# Fitting a minibinder to a bacterial YqgF/RNase H-like protein

How can a binder grip a surface where greasy side chains lie among lysines and arginines? This site on a bacterial YqgF/RNase H-like domain-containing protein poses that problem across its helices and strands.

Target: MKKIISCDVGTKFHGFALSDSSQKFVVKSWTKRILDSSSDLICSEAVDNDVSLIAIGLPMRMSGGDSDMSIHVKSIAKKLKKRGFEVFFVDERLTTDRSLDTDERNKKSAELILEIALKKKEYQDRLLD

Starting minibinder: QRLEKKIRKLEDLLFLLDFDFQNYFVDNYDYAADDYDDDDDDDEYVVVDGEDEVVIYYILLVEFLEKNFDFIMRILSSL

This is the structural model for those sequences.
């Protein structure tokens, strides 16, 4: 089973969370400052954790249309796919958190994104057998 | 007891289909429209008329359901 790394894409920082190899638990979460490129940072964090499967939060508007950030996230995903990563989206409209600390909010959001991805796997497994 | 199990199974199916269709739509709608410009990183943001998006949404939904038909019918038959 492949580990999943999740990413909450930000403007100054990315939030990350990592699953175990059985895709059942969130093992850790962290943040990293974006120095040059959003996609390069995500790539380096995935490589550093030996992960090729990436769940990216998709920040659609509540009305369902694209936001400036959702367009940016889609562009990042295309770059990561070109680099050979498996990338899928998790709807961030399901991950609301009103934490005051921006660093803690990014960690929490990445954990919620990953939890939704793990839930999807759990439901899929339950339906198949 | 049995009704609750059937409801849970339907809820799981709907969650899975919604999740997978969102990803299918994003992957296929962006691909079909995105190659209009020839630059991957500097694509101009173009606001597409919602009518074309609705037609494309329906087309992609039908394709998605066709690809997953056997799975969906297997789950529904097991209720």
């Amino acid at each position: 089973m492949k580990k999943i790394i999740s990413c909450d894409v930000g403007t100054k920082f990315h939030g990350f969370a990592l699953s175990d190899s059985s895709q059942k638990f969130v093992v850790k979460s962290w943040t990293k400052r974006i120095l040059d490129s959003s996609s390069d940072l995500i790539c380096s964090e995935a490589v550093d954790n030996d992960v090729s499967l990436i769940a990216i939060g998709l920040p659609m508007r509540m009305s369902g249309g694209d936001s400036d950030m959702s367009i940016h996230v889609k562009s990042i995903a295309k770059k990561l796919k070109k680099r050979g990563f498996e990338v899928f989206f998790v709807d961030e409209r399901l991950t609301t958190d009103r934490s005051l600390d921006t660093d803690e909010r990014n960690k929490k959001s990445a954990e919620l994104i990953l939890e939704i991805a793990l839930k999807k796997k759990e439901y899929q497994d339950r339906l198949l057998d | 007891q049995r009704l609750e199990k059937k409801i849970r199974k339907l809820e799981d199916l709907l969650f899975l289909l919604d999740f997978d269709f969102q990803n299918y739509f994003v992957d296929n709608y962006d691909y079909a429209a995105d190659d209009y410009d020839d630059d991957d990183d500097d694509d101009e943001y173009v606001v597409v008329d919602g009518e074309d998006e609705v037609v494309i949404y329906y087309i992609l939904l039908v394709e998605f359901l066709e690809k997953n038909f056997d799975f969906i019918m297997r789950i529904l038959s097991s209720l």

All structures and effects here are a model's predictions, plausible but untested by experiment. Each mutant is built from and compared with the reference, the best binder so far. Mutations always refer to the binder, whose first helix supplies most starting contacts.

## D12H/Q22Y/D30Y

What happens with aromatic rings at these polar positions?

Result: D12H/Q22Y/D30Y is predicted to be harmless, and the reference stays. The binder shifts. Y22 keeps the glutamine's contact with target D91, adds L58, M60 and F89, and hydrogen-bonds to the L58 backbone. Y30 reaches target K74, but H12 loses the salt bridge to target R126. Gains and losses may cancel.

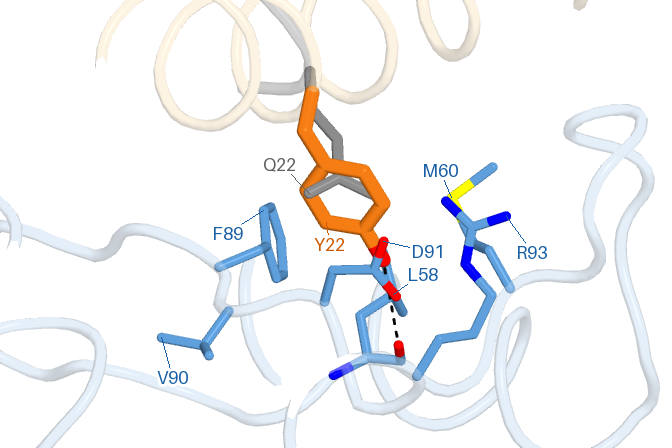
Q22Y near target L58, M60, F89 and D91, with the old side chain gray, the new one orange and target residues blue. Here and below, any dashes link polar atoms that lie close in one sampled model; the text follows the consensus of the predictions, so the two can differ.

## L13I/F19Y/F71L

How do these conservative swaps fare?

Result: L13I/F19Y/F71L is predicted to be very harmful, leaving no reliable placement. In the reference, L13 meets target L127, F71 grazes L127 and L128, and F19 rests against F88, V90 and K120. Tyrosine's hydroxyl may suit that largely nonpolar spot poorly, but no mutation is isolated.

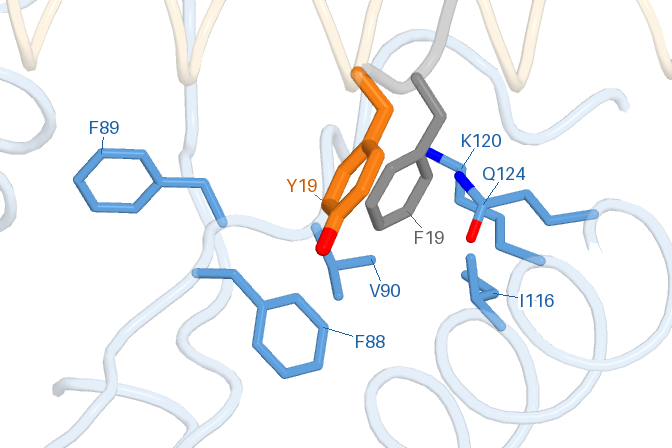
F19Y beside target F88, V90 and K120.

## D27E/D41R/Y45L

What follows from a longer acid and changes in the second helix?

Result: D27E/D41R/Y45L is predicted to be neutral and is not kept. E27 preserves the salt bridge to target K81, so either acid seems to serve. Position 41 stays off the interface, and L45 only brushes target I71.

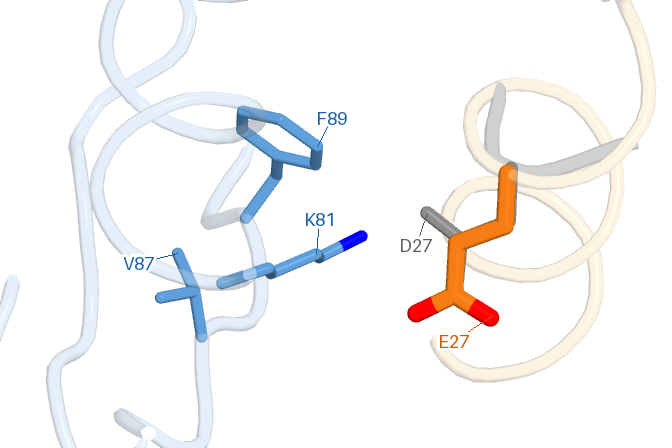
D27E beside target K81.

## D12N/L13Y/D30L

What if two acids go and position 13 grows?

Result: The model finds D12N/L13Y/D30L severely harmful and cannot place the binder with confidence. Asparagine lacks the charge that paired D12 with target R126, and tyrosine may crowd target L127. D30 had no stable contact to lose.

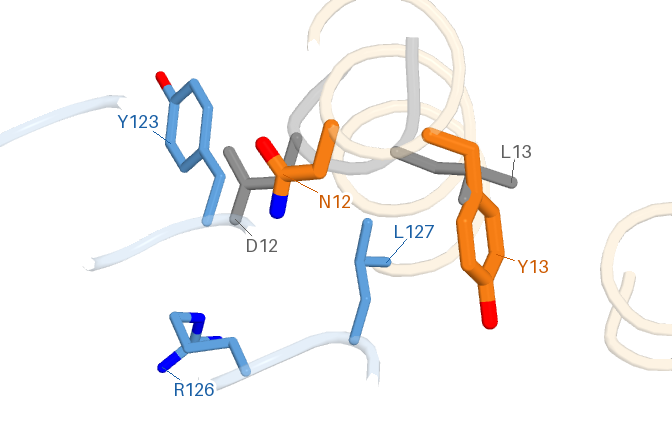
D12N and L13Y near target Y123, R126 and L127.

## F15H/L16Y/D40Y

How does the site respond to polar rings?

Result: F15H/L16Y/D40Y is predicted to be very harmful, with no dependable binding position. F15 had lain against target K119, K120 and Y123, and L16 against K120 and Q124, while D40 had no steady partner. Histidine's polarity or tyrosine's bulk could disturb this fit.

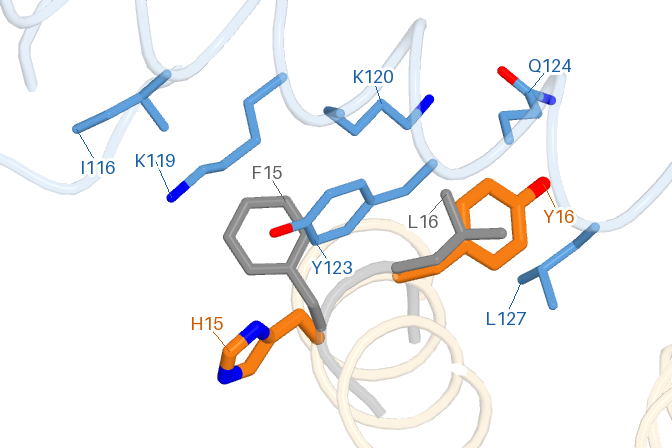
F15H and L16Y laid onto the reference pose, near target K119, K120, Y123 and Q124.

## L13F/Q22F/D40V

What does extra nonpolar surface do here?

Result: A strongly harmful effect is predicted for L13F/Q22F/D40V, whose placement becomes uncertain. Phenylalanines replace L13, beside target L127, and Q22, beside target D91. Every mutant altering L13 has fared badly, hinting at a tight fit, though each carries other changes.

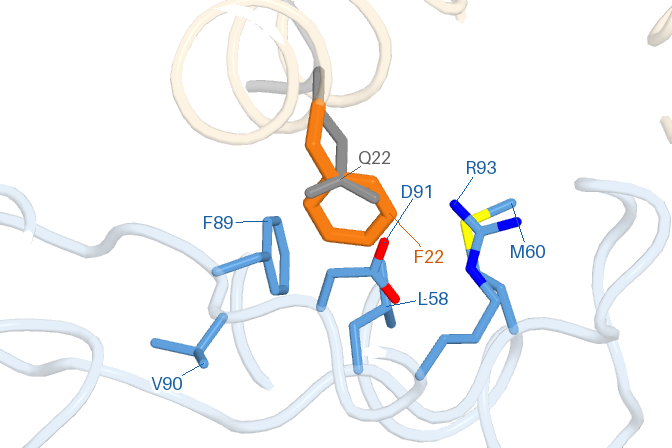
Q22F near target L58, M60, F89 and D91.

## F19L

How does leucine compare with phenylalanine?

Result: F19L alone is predicted to be very harmful, and no trustworthy pose remains. Leucine is also nonpolar, so F19 probably needs its broad, flat ring to span target F88, V90 and K120.

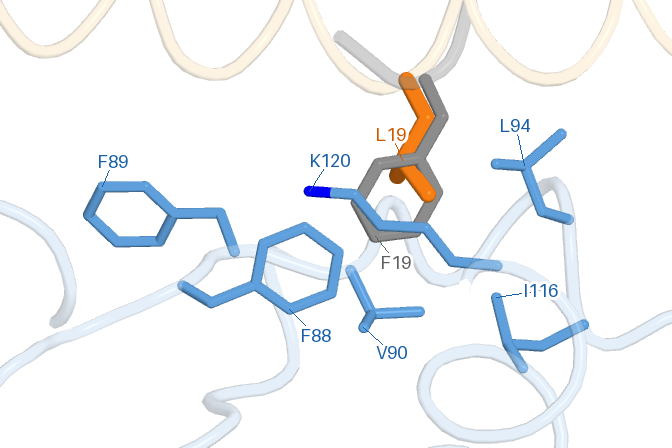
F19L among target F88, V90, I116 and K120.

## L16V

What does removing one carbon do?

Result: L16V is predicted to be very helpful and becomes the reference. Leucine touched target K120 and Q124; valine keeps Q124 and trades K120 for Y123 and L127. The shorter side chain may let the helices nest more snugly.

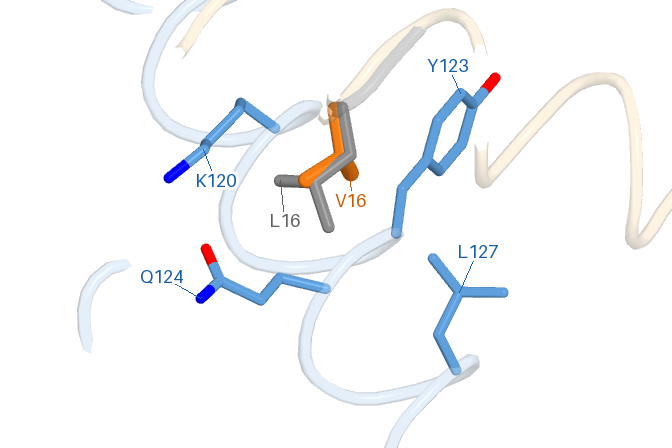
L16V among target K120, Y123, Q124 and L127.

## S77A

What happens when the third helix loses a hydroxyl?

Result: S77A is predicted to be harmless, and the L16V reference stands. Neither serine nor alanine makes lasting contact with the target.

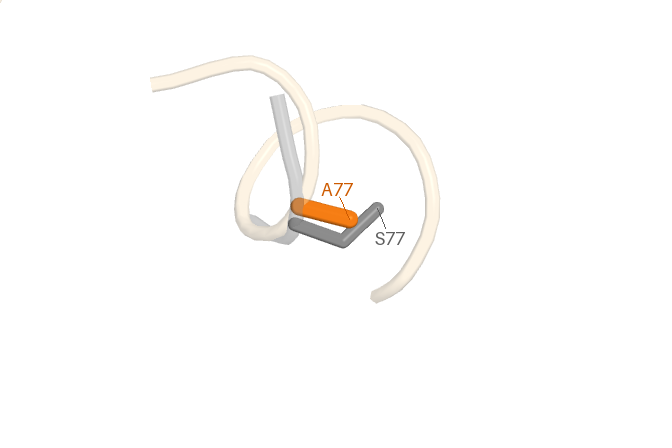
S77A, with no target residue close enough to draw.

## F15L/V26A/D34N

How do smaller nonpolar residues and a neutralized acid fare?

Result: F15L/V26A/D34N is predicted to be highly harmful. L15 keeps target Y123 but loses K119 and K120, while A26 keeps F89 but loses K74. Binder F71 also leaves target L127 and L128; position 34 stays clear. The lost lysine contacts may matter because lysine's carbon chain offers nonpolar surface.

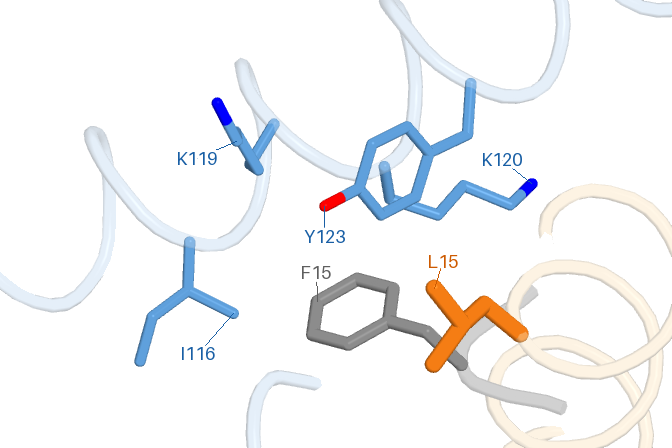
F15L near target K119, K120 and Y123.

## F15I/V16T/D35E

What comes of isoleucine, threonine and a longer loop acid?

Result: F15I/V16T/D35E is expected to be very harmful, with no convincing placement. Isoleucine removes the ring at 15, and threonine, though shaped like valine, brings a hydroxyl to the spot beside target Y123 and L127. Either could be responsible; D35 had no steady contact.

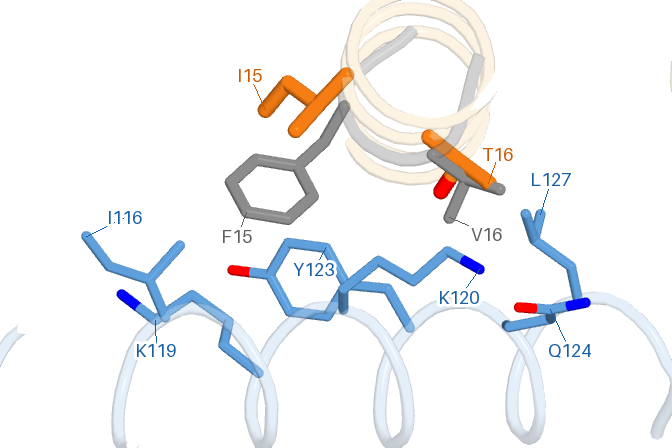
F15I and V16T laid onto the reference pose, near target K119, K120, Y123 and L127.

## D12L/F15Y/F19W

What if the rings grow and an acid becomes leucine?

Result: The prediction for D12L/F15Y/F19W is strongly harmful. W19 adds target I116 and A117, but L12 loses the R126 salt bridge and Y15 loses K119. The binder shifts, its K9 reaching target L127 as its F71 withdraws. New contacts need not mean a better fit.

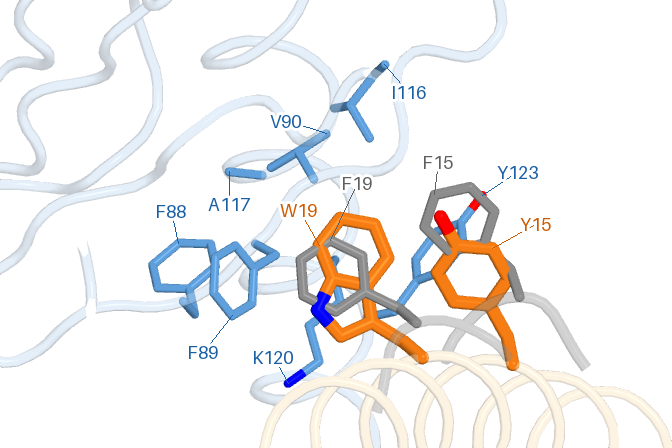
F19W and F15Y near target F88, V90, I116, A117, K120 and Y123.

## D20L/Y31E/D37L

What does rearranging the acids do?

Result: D20L/Y31E/D37L is predicted to be very harmful. L20 merely grazes target K120, where D20 formed a salt bridge. Positions 31 and 37 stay off the interface. Binder D30 gains a bridge to target K78, and binder K9 replaces F71 against target L127. The lost K120 pairing is a plausible, unproven cause.

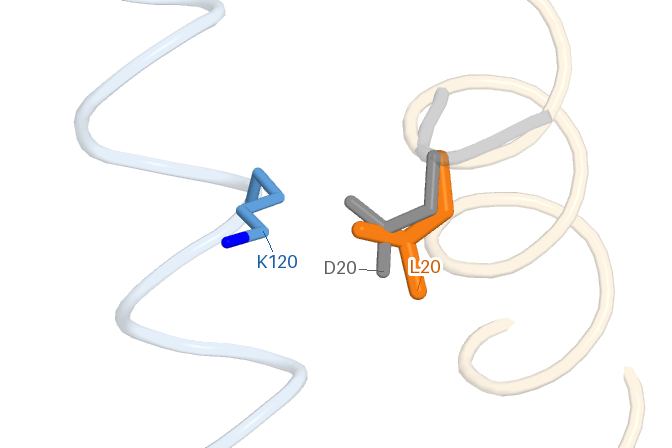
D20L beside target K120.

## D39S

Does the charge at 39 matter?

Result: D39S is predicted to be harmless and is not kept. This second-helix position has no steady target partner with either side chain.

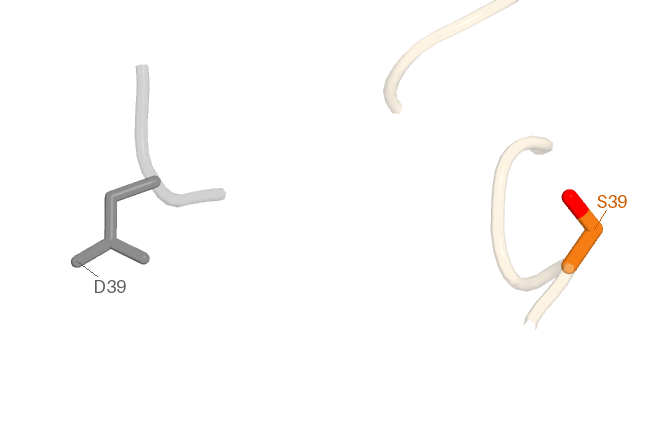
D39S, with the old binder laid onto the new pose and no target residue close enough to draw.

## D12E/Q22F/D49S

How do a longer acid, a ring and a loop serine combine?

Result: D12E/Q22F/D49S is predicted to be helpful and becomes the reference, retaining V16. E12 preserves the bridge to target R126. Where Q22 only skimmed target L58 and D91, F22 covers both, plus M60 and F89. Binder F19 gains target A117, binder V26 gains L58, and position 49 stays clear.

Q22Y made similar contacts without a net gain, and Q22F previously fared badly alongside L13F/D40V. The ring may pay off only when neighboring contacts survive, but it cannot be credited alone.

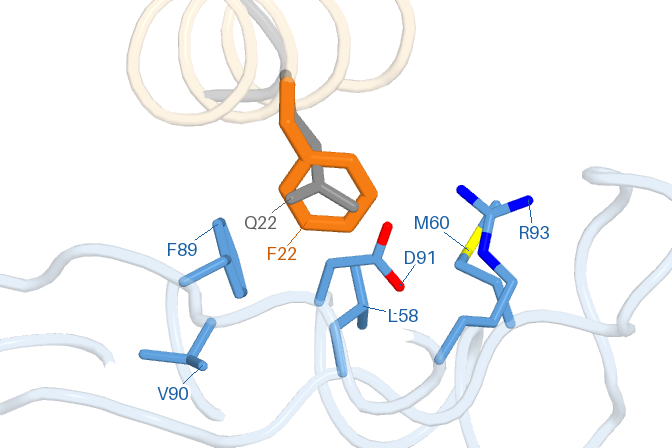
Q22F among target L58, M60, F89 and D91.

## D39S/E44A/K67E

What do these changes outside the interface do?

Result: D39S/E44A/K67E is predicted to be very harmful. The binder shifts, although none of these positions steadily touches the target before or after, so contacts do not explain the loss. D39S alone was harmless on the previous reference, which casts suspicion on the other mutations or the combination.

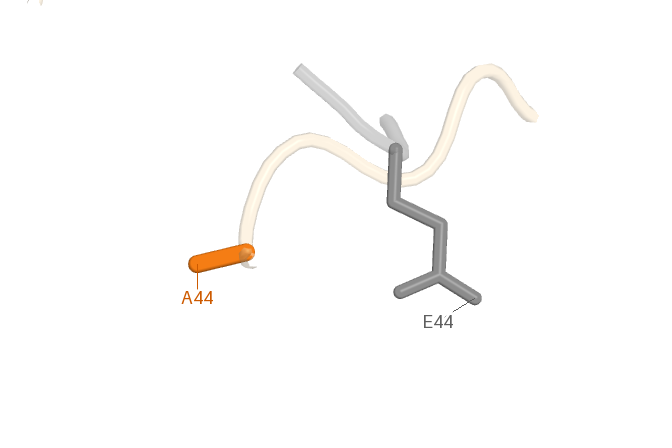
E44A, with the old binder laid onto the new pose and no target residue close enough to draw.

## What this target wants

The best design carries L16V and D12E/Q22F/D49S. It is predicted to be far better than the start, with a confidently modelled interface.

Final minibinder: QRLEKKIRKLEELLFVLDFDFFNYFVDNYDYAADDYDDDDDDDEYVVVSGEDEVVIYYILLVEFLEKNFDFIMRILSSL

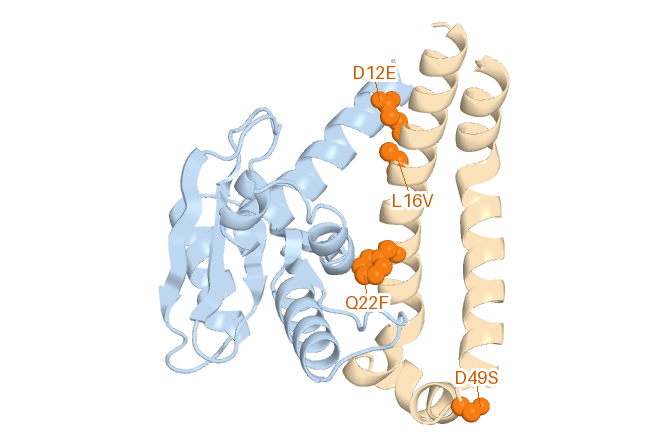
The final complex, with the target pale blue, the binder pale orange and side chains that differ from the start as orange spheres.

The predictions favor a first helix with closely fitted nonpolar side chains. The clearest evidence is for compact valine at binder position 16, against target Y123, Q124 and L127, and phenylalanine at 19, against target F88, V90 and K120. Combined mutants also support binder F15 along target K119, K120 and Y123, and binder F22 and V26 over target L58 and F89. Binder L13, F71 and I75 gather around target L127.

Polar partners complete the modelled interface: acids at binder positions 12, 20 and 27 pair with target R126, K120 and K81, and binder N23 hydrogen-bonds to the target's F89 backbone.

The predictions argue against leucine at 19 and, less certainly, against replacing L13 or F15, making 16 bulky or polar, enlarging 19, or removing the acid at 20. Even positions away from the target are not reliably free to change.